Tuning a nanobody against Abitram

The starting design was a 125-residue nanobody set against a patch of strands and neighbouring loops on the protein Abitram from Dictyostelium discoideum. All structures and binding outcomes described here were computed rather than measured.

Target sequence: MRTLIERYYSQYYFIDTTITDPNLTEDQYVNQHTNELAVIGVAPSHPVLQQEISKIEFKENAINNEVSGVRKTGGFKLQSNTILCVITCSNGKEYFLRSCIKGKLLEINKELINNPSLLKTNHATSGFLAIVEPMIKDKFMENPGLIKFEEYHKLRNIPIQKGPVFLKDNTNDED

Starting nanobody: EVQLVESGGGLVQPGGSLRLSCAASGFTFSEYWMYWVRQAPGKGLEWVSEISPRGGYTKYPDSVKGRFTISRDNAKNTLYLQMNSLRPEDTAVYYCAKGSDTWEYTYGSYDMDVRGQGTLVTVSS

In silico complex, binder last:
């Protein structure tokens, strides 16, 4: 079954390609919507998905940015490696999730503060981390550290299941 | 005044173990990233390990991964490096280094403040 992500997003991954141990990968997804905004979250390969999460803490400037702050003007510029949140697991392990791309922070997912399990159960959907307005929108692969969907799945040895592409002659409703 | 005092080095045979300590003072130890670095004779500094302020995140280069373990005791303001399965190429002066505070850490960037005399580890048969 096709997802809305497959229809409306270009899917990229922010990863360190030199890391092959699955317990040490810190991979994040970067889904660029057709409106050019990027949704940032935890990739399926991230080891935090196998952990019991105790809490998720966001950088204070990211929290204060969202509603009444200077979220679109000058105050919340991000580098690709800017830490947005710290995940603390029940065993004391910590993970750090990042912006993944250079741009401006538009929104964090504040639902994660009150319901950290969303990061795991809905990581590609309601468990997203943040929405970023990218500085580089048109040639998106010029954002450093990104690889495309097919390369990510090959590198991490994760099977791909693709639905029909919209530019083909048939939909998946066809025979 | 920031002070970092390394100890625990010595002469050990290949395959042996040592535990290094770093006593920290002059700053709020629990708020900072900490590192171990080493310098082999005639070489530059090599990053060996990092640990988050609360101790829940650690990272190692491939050259020591699986053999070395960084840890910290924030109640005692002390950083540790447990070194197992030592090899002659681990021979170096080992230093601890103070990093940035919790949120200033930038992925792939190391702002390491090395201040102590270090502790010599010699691995030789």
């Amino acid at each position: 079954m096709r997802t809305l992500i497959e229809r409306y997003y270009s899917q990229y991954y922010f990863i360190d390609t030199t890391i092959t141990d699955p317990n040490l990968t810190e991979d994040q997804y970067v889904n660029q919507h057709t409106n050019e905004l990027a949704v940032i979250g935890v990739a399926p390969s991230h080891p935090v998905l196998q952990q019991e999460i105790s809490k998720i803490e966001f950088k204070e400037n990211a929290i204060n940015n969202e509603v009444s702050g200077v979220r679109k003007t000058g105050g919340f510029k991000l580098q690709s490696n800017t830490i947005l949140c710290v995940i603390t697991c029940s065993n004391g392990k910590e993970y750090f999730l990042r912006s993944c791309i250079k741009g401006k922070l538009l929104e964090i997912n504040k639902e994660l503060i009150n319901n950290p399990s969303l990061l795991k159960t809905n990581h590609a959907t309601s468990g997203f981390l943040a929405i970023v307005e990218p500085m580089i929108k048109d040639k998106f692969m010029e954002n450093p550290g990104l690889i495309k969907f097919e390369e990510y799945h090959k590198l991490r040895n994760i099977p791909i299941q693709k639905g029909p592409v919209f530019l083909k002659d048939n939909t998946n409703d066809e025979d | 005044e920031v002070q970092l005092v390394e100890s625990g080095g010595g002469l050990v045979q290949p395959g042996g173990s040592l535990r290094l300590s770093c006593a920290a003072s002059g700053f709020t130890f629990s708020e900072y990233w900490m590192y171990w670095v080493r310098q082999a004779p005639g070489k530059g500094l090599e990053w060996v390990s990092e640990i988050s302020p609360r101790g829940g995140y650690t990272k190692y280069p491939d050259s020591v991964k699986g053999r070395f373990t960084i840890s910290r005791d924030n109640a005692k303001n002390t950083l540790y490096l447990q070194m197992n399965s030592l090899r002659p190429e681990d021979t170096a002066v080992y230093y601890c280094a103070k990093g940035s505070d919790t949120w200033e850490y930038t992925y792939g960037s190391y702002d390491m403040d090395v201040r102590g005399q270090g502790t010599l580890v010699t691995v030789s048969s």

Residues are numbered sequentially along each chain, not by an antibody scheme. The nanobody's W33 in CDR1, together with S52 and Y57 in CDR2, gathered around target F96. Also in CDR2, S52 and G56 hydrogen-bonded to target E94, Y57 hydrogen-bonded to target E26, and R54 formed a salt bridge with target E57. In CDR3, W103 lay against target F58, K59, I83, C85 and V86, while Y105, T106 and Y107 between them covered target N81, I83 and R98. Framework K65 rested on target L24.

The first step combined S100T, T102S and W103L in CDR3 and was predicted to be severely damaging. Neither S100 nor T102 had held a steady contact, whereas W103 had spread its indole over a largely hydrophobic patch. The mutant could not be placed on the target with confidence. Leucine probably covered too little of that patch, although the mutations were not tested separately.

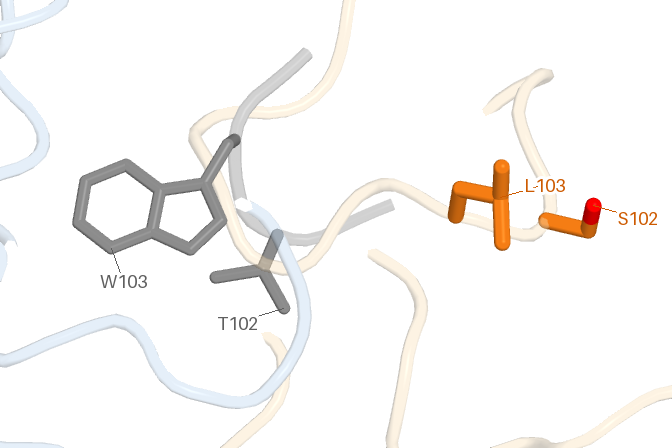
W103L and T102S, with the old binder overlaid on the new pose and no target residue within range; close-ups show old side chains in gray, new ones in orange and target residues in blue. Here and below, any dashes link polar atoms that lie close in one sampled model; the text goes by what most predictions agree on, which may be fewer bonds.

Y57M, in CDR2, came out far behind the starting design in the prediction. Tyrosine had lain against target E26 and F96 and hydrogen-bonded to E26, and with methionine no reliable pose emerged. A flexible chain with neither ring nor hydroxyl apparently could not stand in for that combination of packing and polar contact.

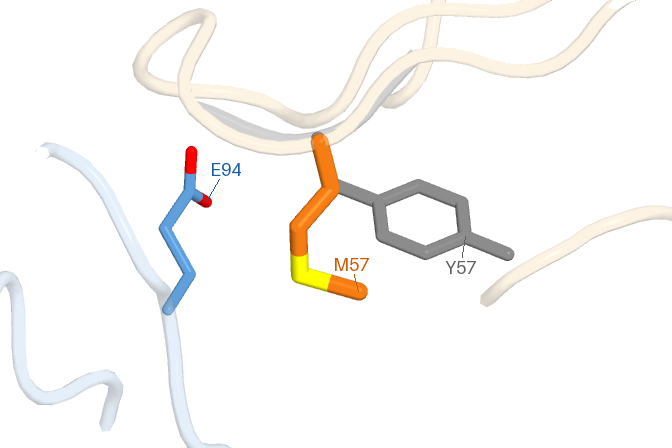
Y57M near target E94, with the old binder overlaid on the new pose.

The next step, S100T and T102S with W103Y, was predicted to impair binding greatly. Position 103 remained aromatic, yet the broad contact of W103 gave way to an uncertain placement. Tyrosine may have been too small or too polar, but the same two companion mutations were present, so their share remained unknown.

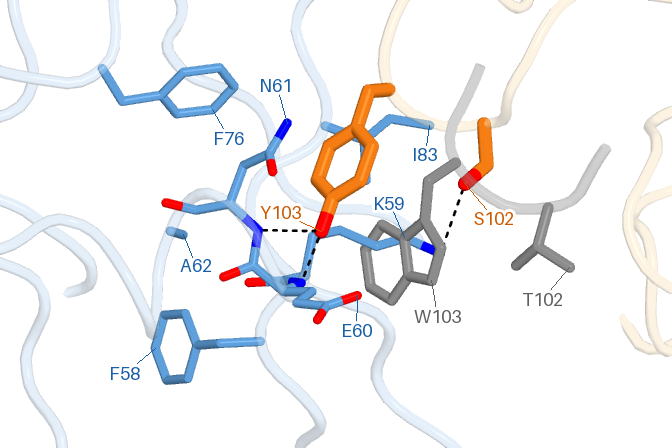
W103Y and T102S, with target residues including F58, K59, F76 and I83.

E31K, in CDR1, was predicted to be advantageous and became the running best. Neither residue touched the target steadily, and elsewhere binder R54 lost its packing against target E94 and binder Y107 its backbone hydrogen bond to target N81. The contacts therefore did not explain the gain. The reversed charge may have suited the site's acidic residues at a distance.

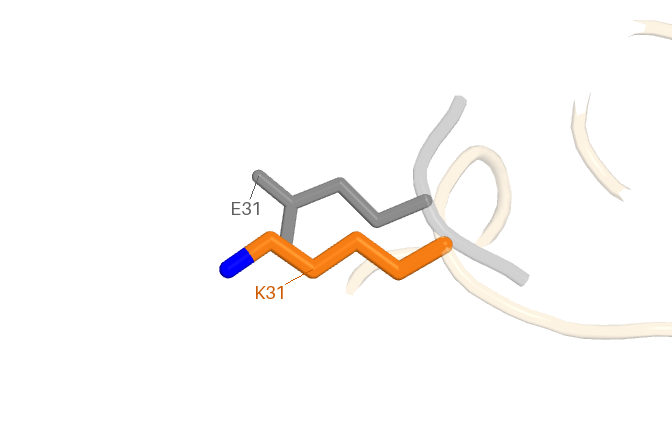
E31K, with no target residue close enough to be drawn.

On that background, G56K in CDR2 with W103Q and Y105K in CDR3 fell far behind in the prediction. G56 had paired its backbone with that of target E94, W103 had covered the hydrophobic patch, and Y105 had leaned on target I83. The mutant had no dependable pose. Replacing the indole with a polar amide was a plausible cause, though not an isolated one.

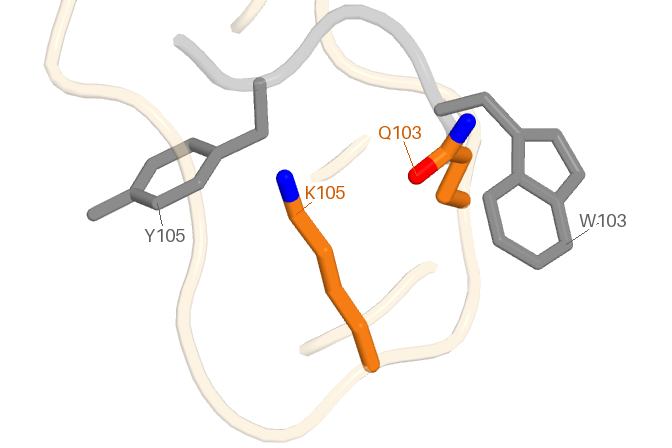
W103Q and Y105K, with the old binder overlaid on the new pose and no target residue within range.

The CDR3 mutations T102F, T106D and Y110A were predicted to be tolerated, leaving the running best unchanged. T102 had only grazed target I83 and F96, whereas phenylalanine settled against V86 and F96. D106 replaced a glancing contact with target N81 by packing against N81 and T82 and hydrogen-bonding to the T82 backbone. Position 110 made no steady contact in either form. The added contacts brought no net predicted benefit.

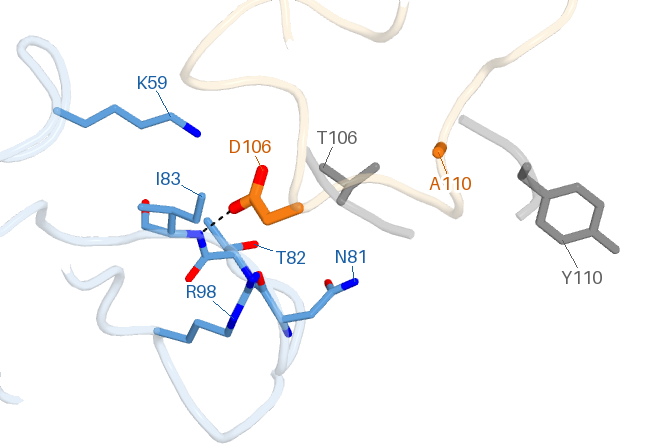
T106D and Y110A, with target K59, N81, T82, I83 and R98.

T102F and Y110A alone came out level with the running best in the prediction and were not kept. F102 again met target V86 and F96, but the pose shifted. Binder R54 and Y107 gained packing against target E94 and D16, respectively, while binder W103 lost target C85 and binder D62 approached the like-charged target D21. Gains and losses may have cancelled.

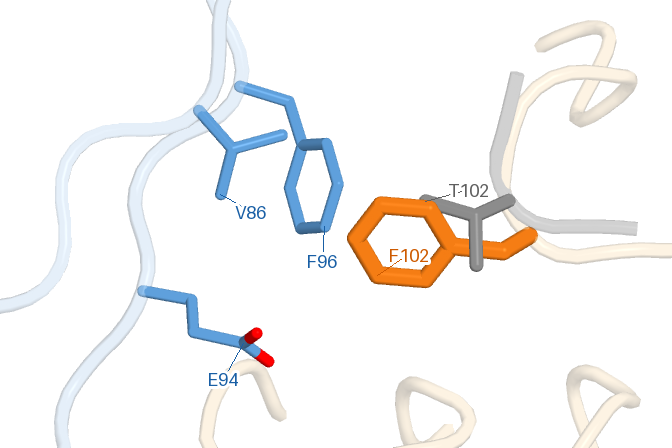
T102F beside target V86, E94 and F96.

Pairing R54H in CDR2 with W103K in CDR3 was predicted to be very damaging. In the running best, R54 formed salt bridges with target E57 and E94, and W103 supplemented its packing with a backbone hydrogen bond to target K59. No trustworthy pose remained. Histidine is mostly uncharged and lysine lacks a broad flat face, so either mutation could have been responsible.

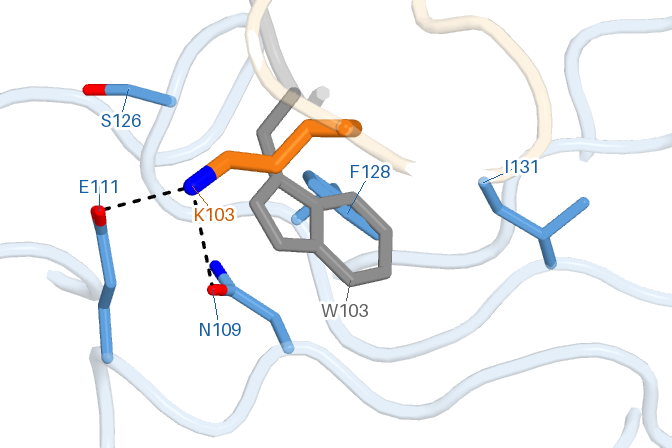
W103K, with the old binder overlaid on the new pose and target N109, E111, S126, F128 and I131 drawn.

T102F, Y105S and Y110A together were predicted to improve binding, and all three CDR3 mutations joined E31K in the running best. F102 lay against target V86 and F96, while S105 only brushed target I83 and R98, giving up the tyrosine's packing on I83. Binder E104 gained a salt bridge with target K59, and binder R54 packed against target E94 again. Because T102F and Y110A alone had been neutral, Y105S made the difference in this background. Removing the tyrosine may have let the loop settle more favorably.

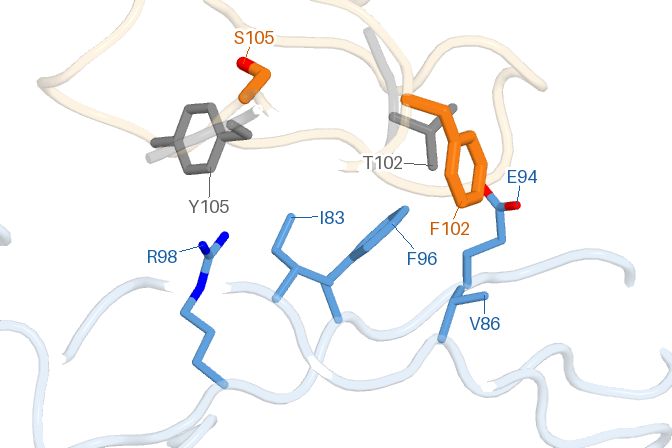
T102F and Y105S, with target I83, V86, E94, F96 and R98.

With Y107W in CDR3, the design came out slightly ahead in the prediction, and the mutation was carried forward. Tyrosine had scarcely reached target D16 and T18, but the larger indole packed against both, as well as N81 and R98. The binder's own K59, in CDR2, also gained a hydrogen bond to target T18. Fuller coverage of these residues probably supplied the small gain.

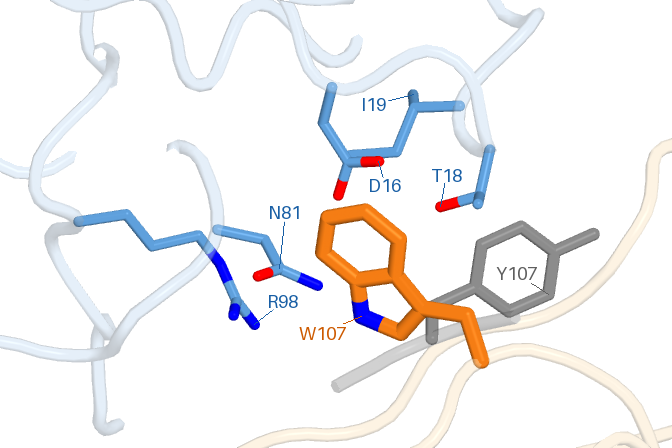
Y107W among target D16, T18, I19, N81 and R98.

T58I in CDR2 made little predicted difference and was not retained. Neither side chain had a lasting contact with the target. Elsewhere, binder S105 gained a backbone hydrogen bond to target R98 and binder W107 reached target F14, but binder K59 lost its contacts with target D16, T18 and I19, apparently an even exchange.

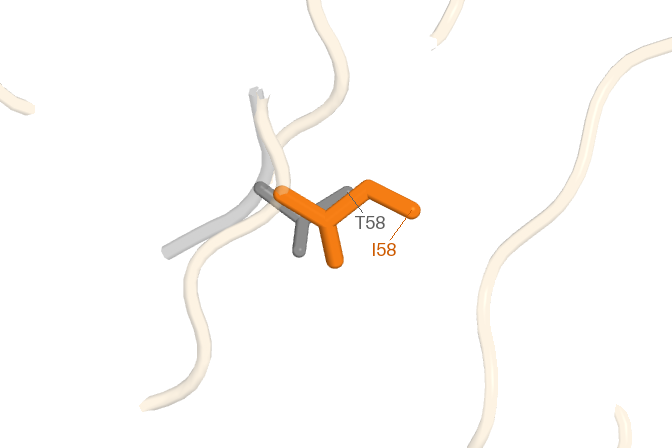
T58I, with no target residue near enough to appear.

S105D in CDR3 was predicted to be tolerated, without displacing the running best. Where serine had made only light contact, aspartate formed a salt bridge with target R98 and both packed against and hydrogen-bonded to target N81. Binder W107 also reached target F14. However, binder K59 lost its salt bridge to target D16 and hydrogen bond to T18, which may have offset the new charge pair.

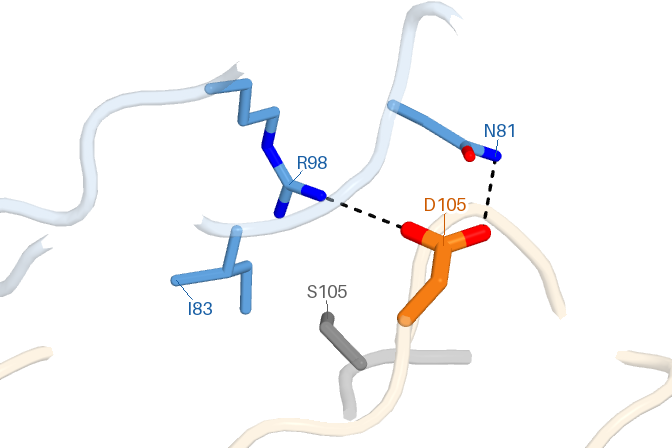
S105D beside target N81, I83 and R98.

The CDR2 pair G55H and G56R was predicted to impair binding. H55 lost the glycine's faint contact with target E94, while R56 kept the backbone pairing with E94 and packed against target G92 and E94. Despite some gains elsewhere, binder S52 lost its hydrogen bond to E94 and binder R54 its packing there. Glycine permits backbone angles that other residues resist, so one or both side chains may have distorted the turn.

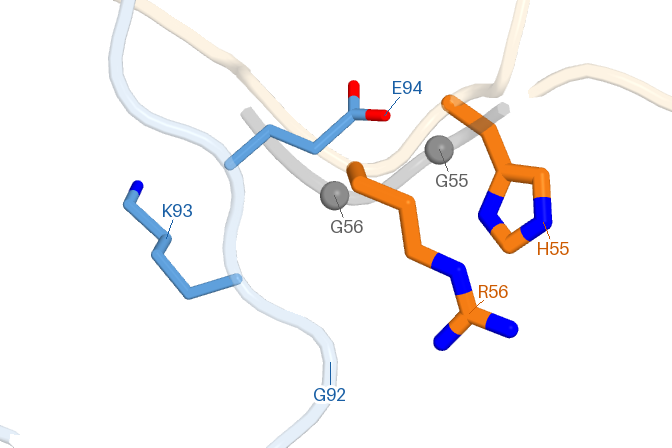
G55H and G56R, with target G92, K93 and E94.

A step joining D62N and K65Y in the framework to S100T and S105H in CDR3 came out ahead in the prediction, and all four entered the running best. N62 packed against target T20 where aspartate had hydrogen-bonded to it. Y65 rested on target L24, replacing the lysine's packing and salt bridge with target D21. H105 turned a light touch on target R98 into backbone and side-chain hydrogen bonds, and position 100 still had no steady contact. No single mutation could be credited. S100T was evidently acceptable here, which made it a less likely cause of the earlier losses.

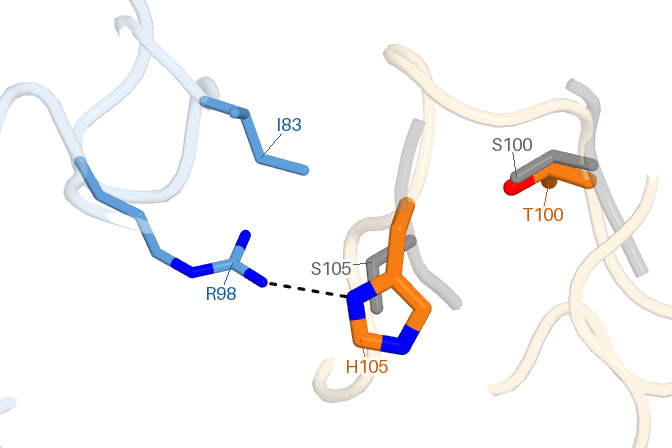
S105H and S100T, with target I83 and R98.

R54Y in CDR2 was predicted to be strongly damaging. Arginine had formed salt bridges with target E57 and E94, despite the nearby positive charge of target K55, whereas tyrosine merely skimmed E94. Binder Y57 also lost its packing on E94, and binder K59 its bonds to target D16 and T18. Together with the earlier variant containing R54H, this suggested that the acidic pair called for a positive partner.

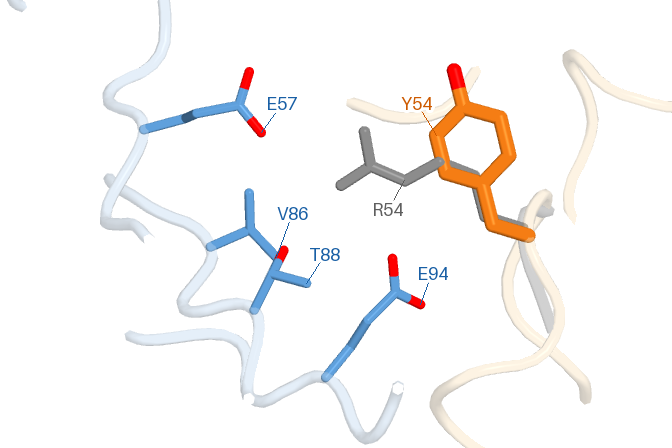
R54Y, with target E57, V86, T88 and E94.

W33Y in CDR1 left the design far behind in the prediction. Tyrosine still lay against target F96, as tryptophan had, but CDR2 lost contacts: S52 its packing on target F96, R54 its salt bridge with target E94, and Y57 its hydrogen bond to target E26. The larger indole probably helped hold these neighbours in place, a role that its own target contact did not reveal.

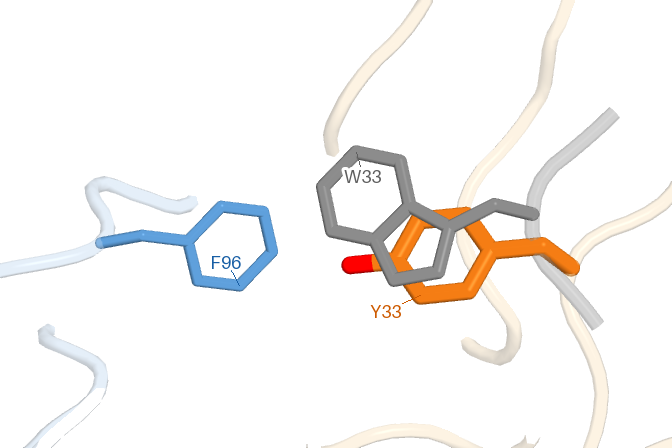
W33Y beside target F96.

The overall best design carried E31K, D62N, K65Y, S100T, T102F, Y105H, Y107W and Y110A. It came out far ahead of the start in the prediction, with a confidently modelled interface.

Final nanobody: EVQLVESGGGLVQPGGSLRLSCAASGFTFSKYWMYWVRQAPGKGLEWVSEISPRGGYTKYPNSVYGRFTISRDNAKNTLYLQMNSLRPEDTAVYYCAKGTDFWEHTWGSADMDVRGQGTLVTVSS

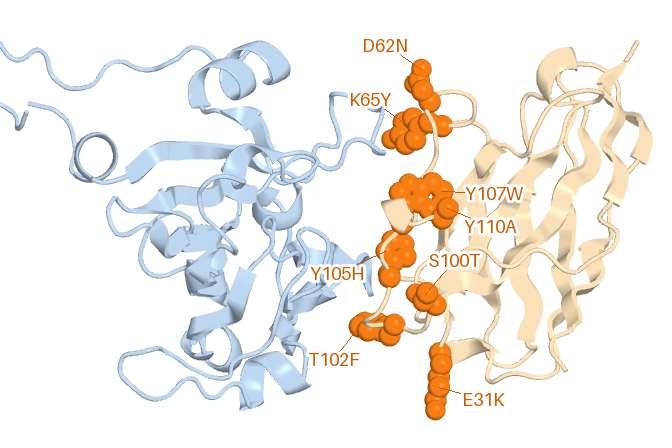
The final complex, with the target in pale blue, the binder in pale orange and side chains that differ from the start as orange spheres.

Against this target, the predictions favored an aromatic core: binder W33 and Y57 around target F96, and W103 on the patch formed by target F58, I83, C85 and V86. Beside that core they favored a positive R54 facing target E57 and E94, with S52 and a glycine turn at 55 and 56 holding E94. Binder F102 extended the hydrophobic contact but showed no benefit when paired only with Y110A.

Around the core, the predictions favored lysine at binder position 31, serine over tyrosine at 105 and, slightly, tryptophan at 107. H105, hydrogen-bonded to target R98, was favored as part of a group with N62, Y65 and T100. The best design also paired binder K59 with target D16 and binder E104 with target K59. The predictions argued against shrinking W33, removing the ring and hydroxyl of Y57 or neutralizing R54, and against combinations that replaced W103 or put bulky residues in the glycine turn.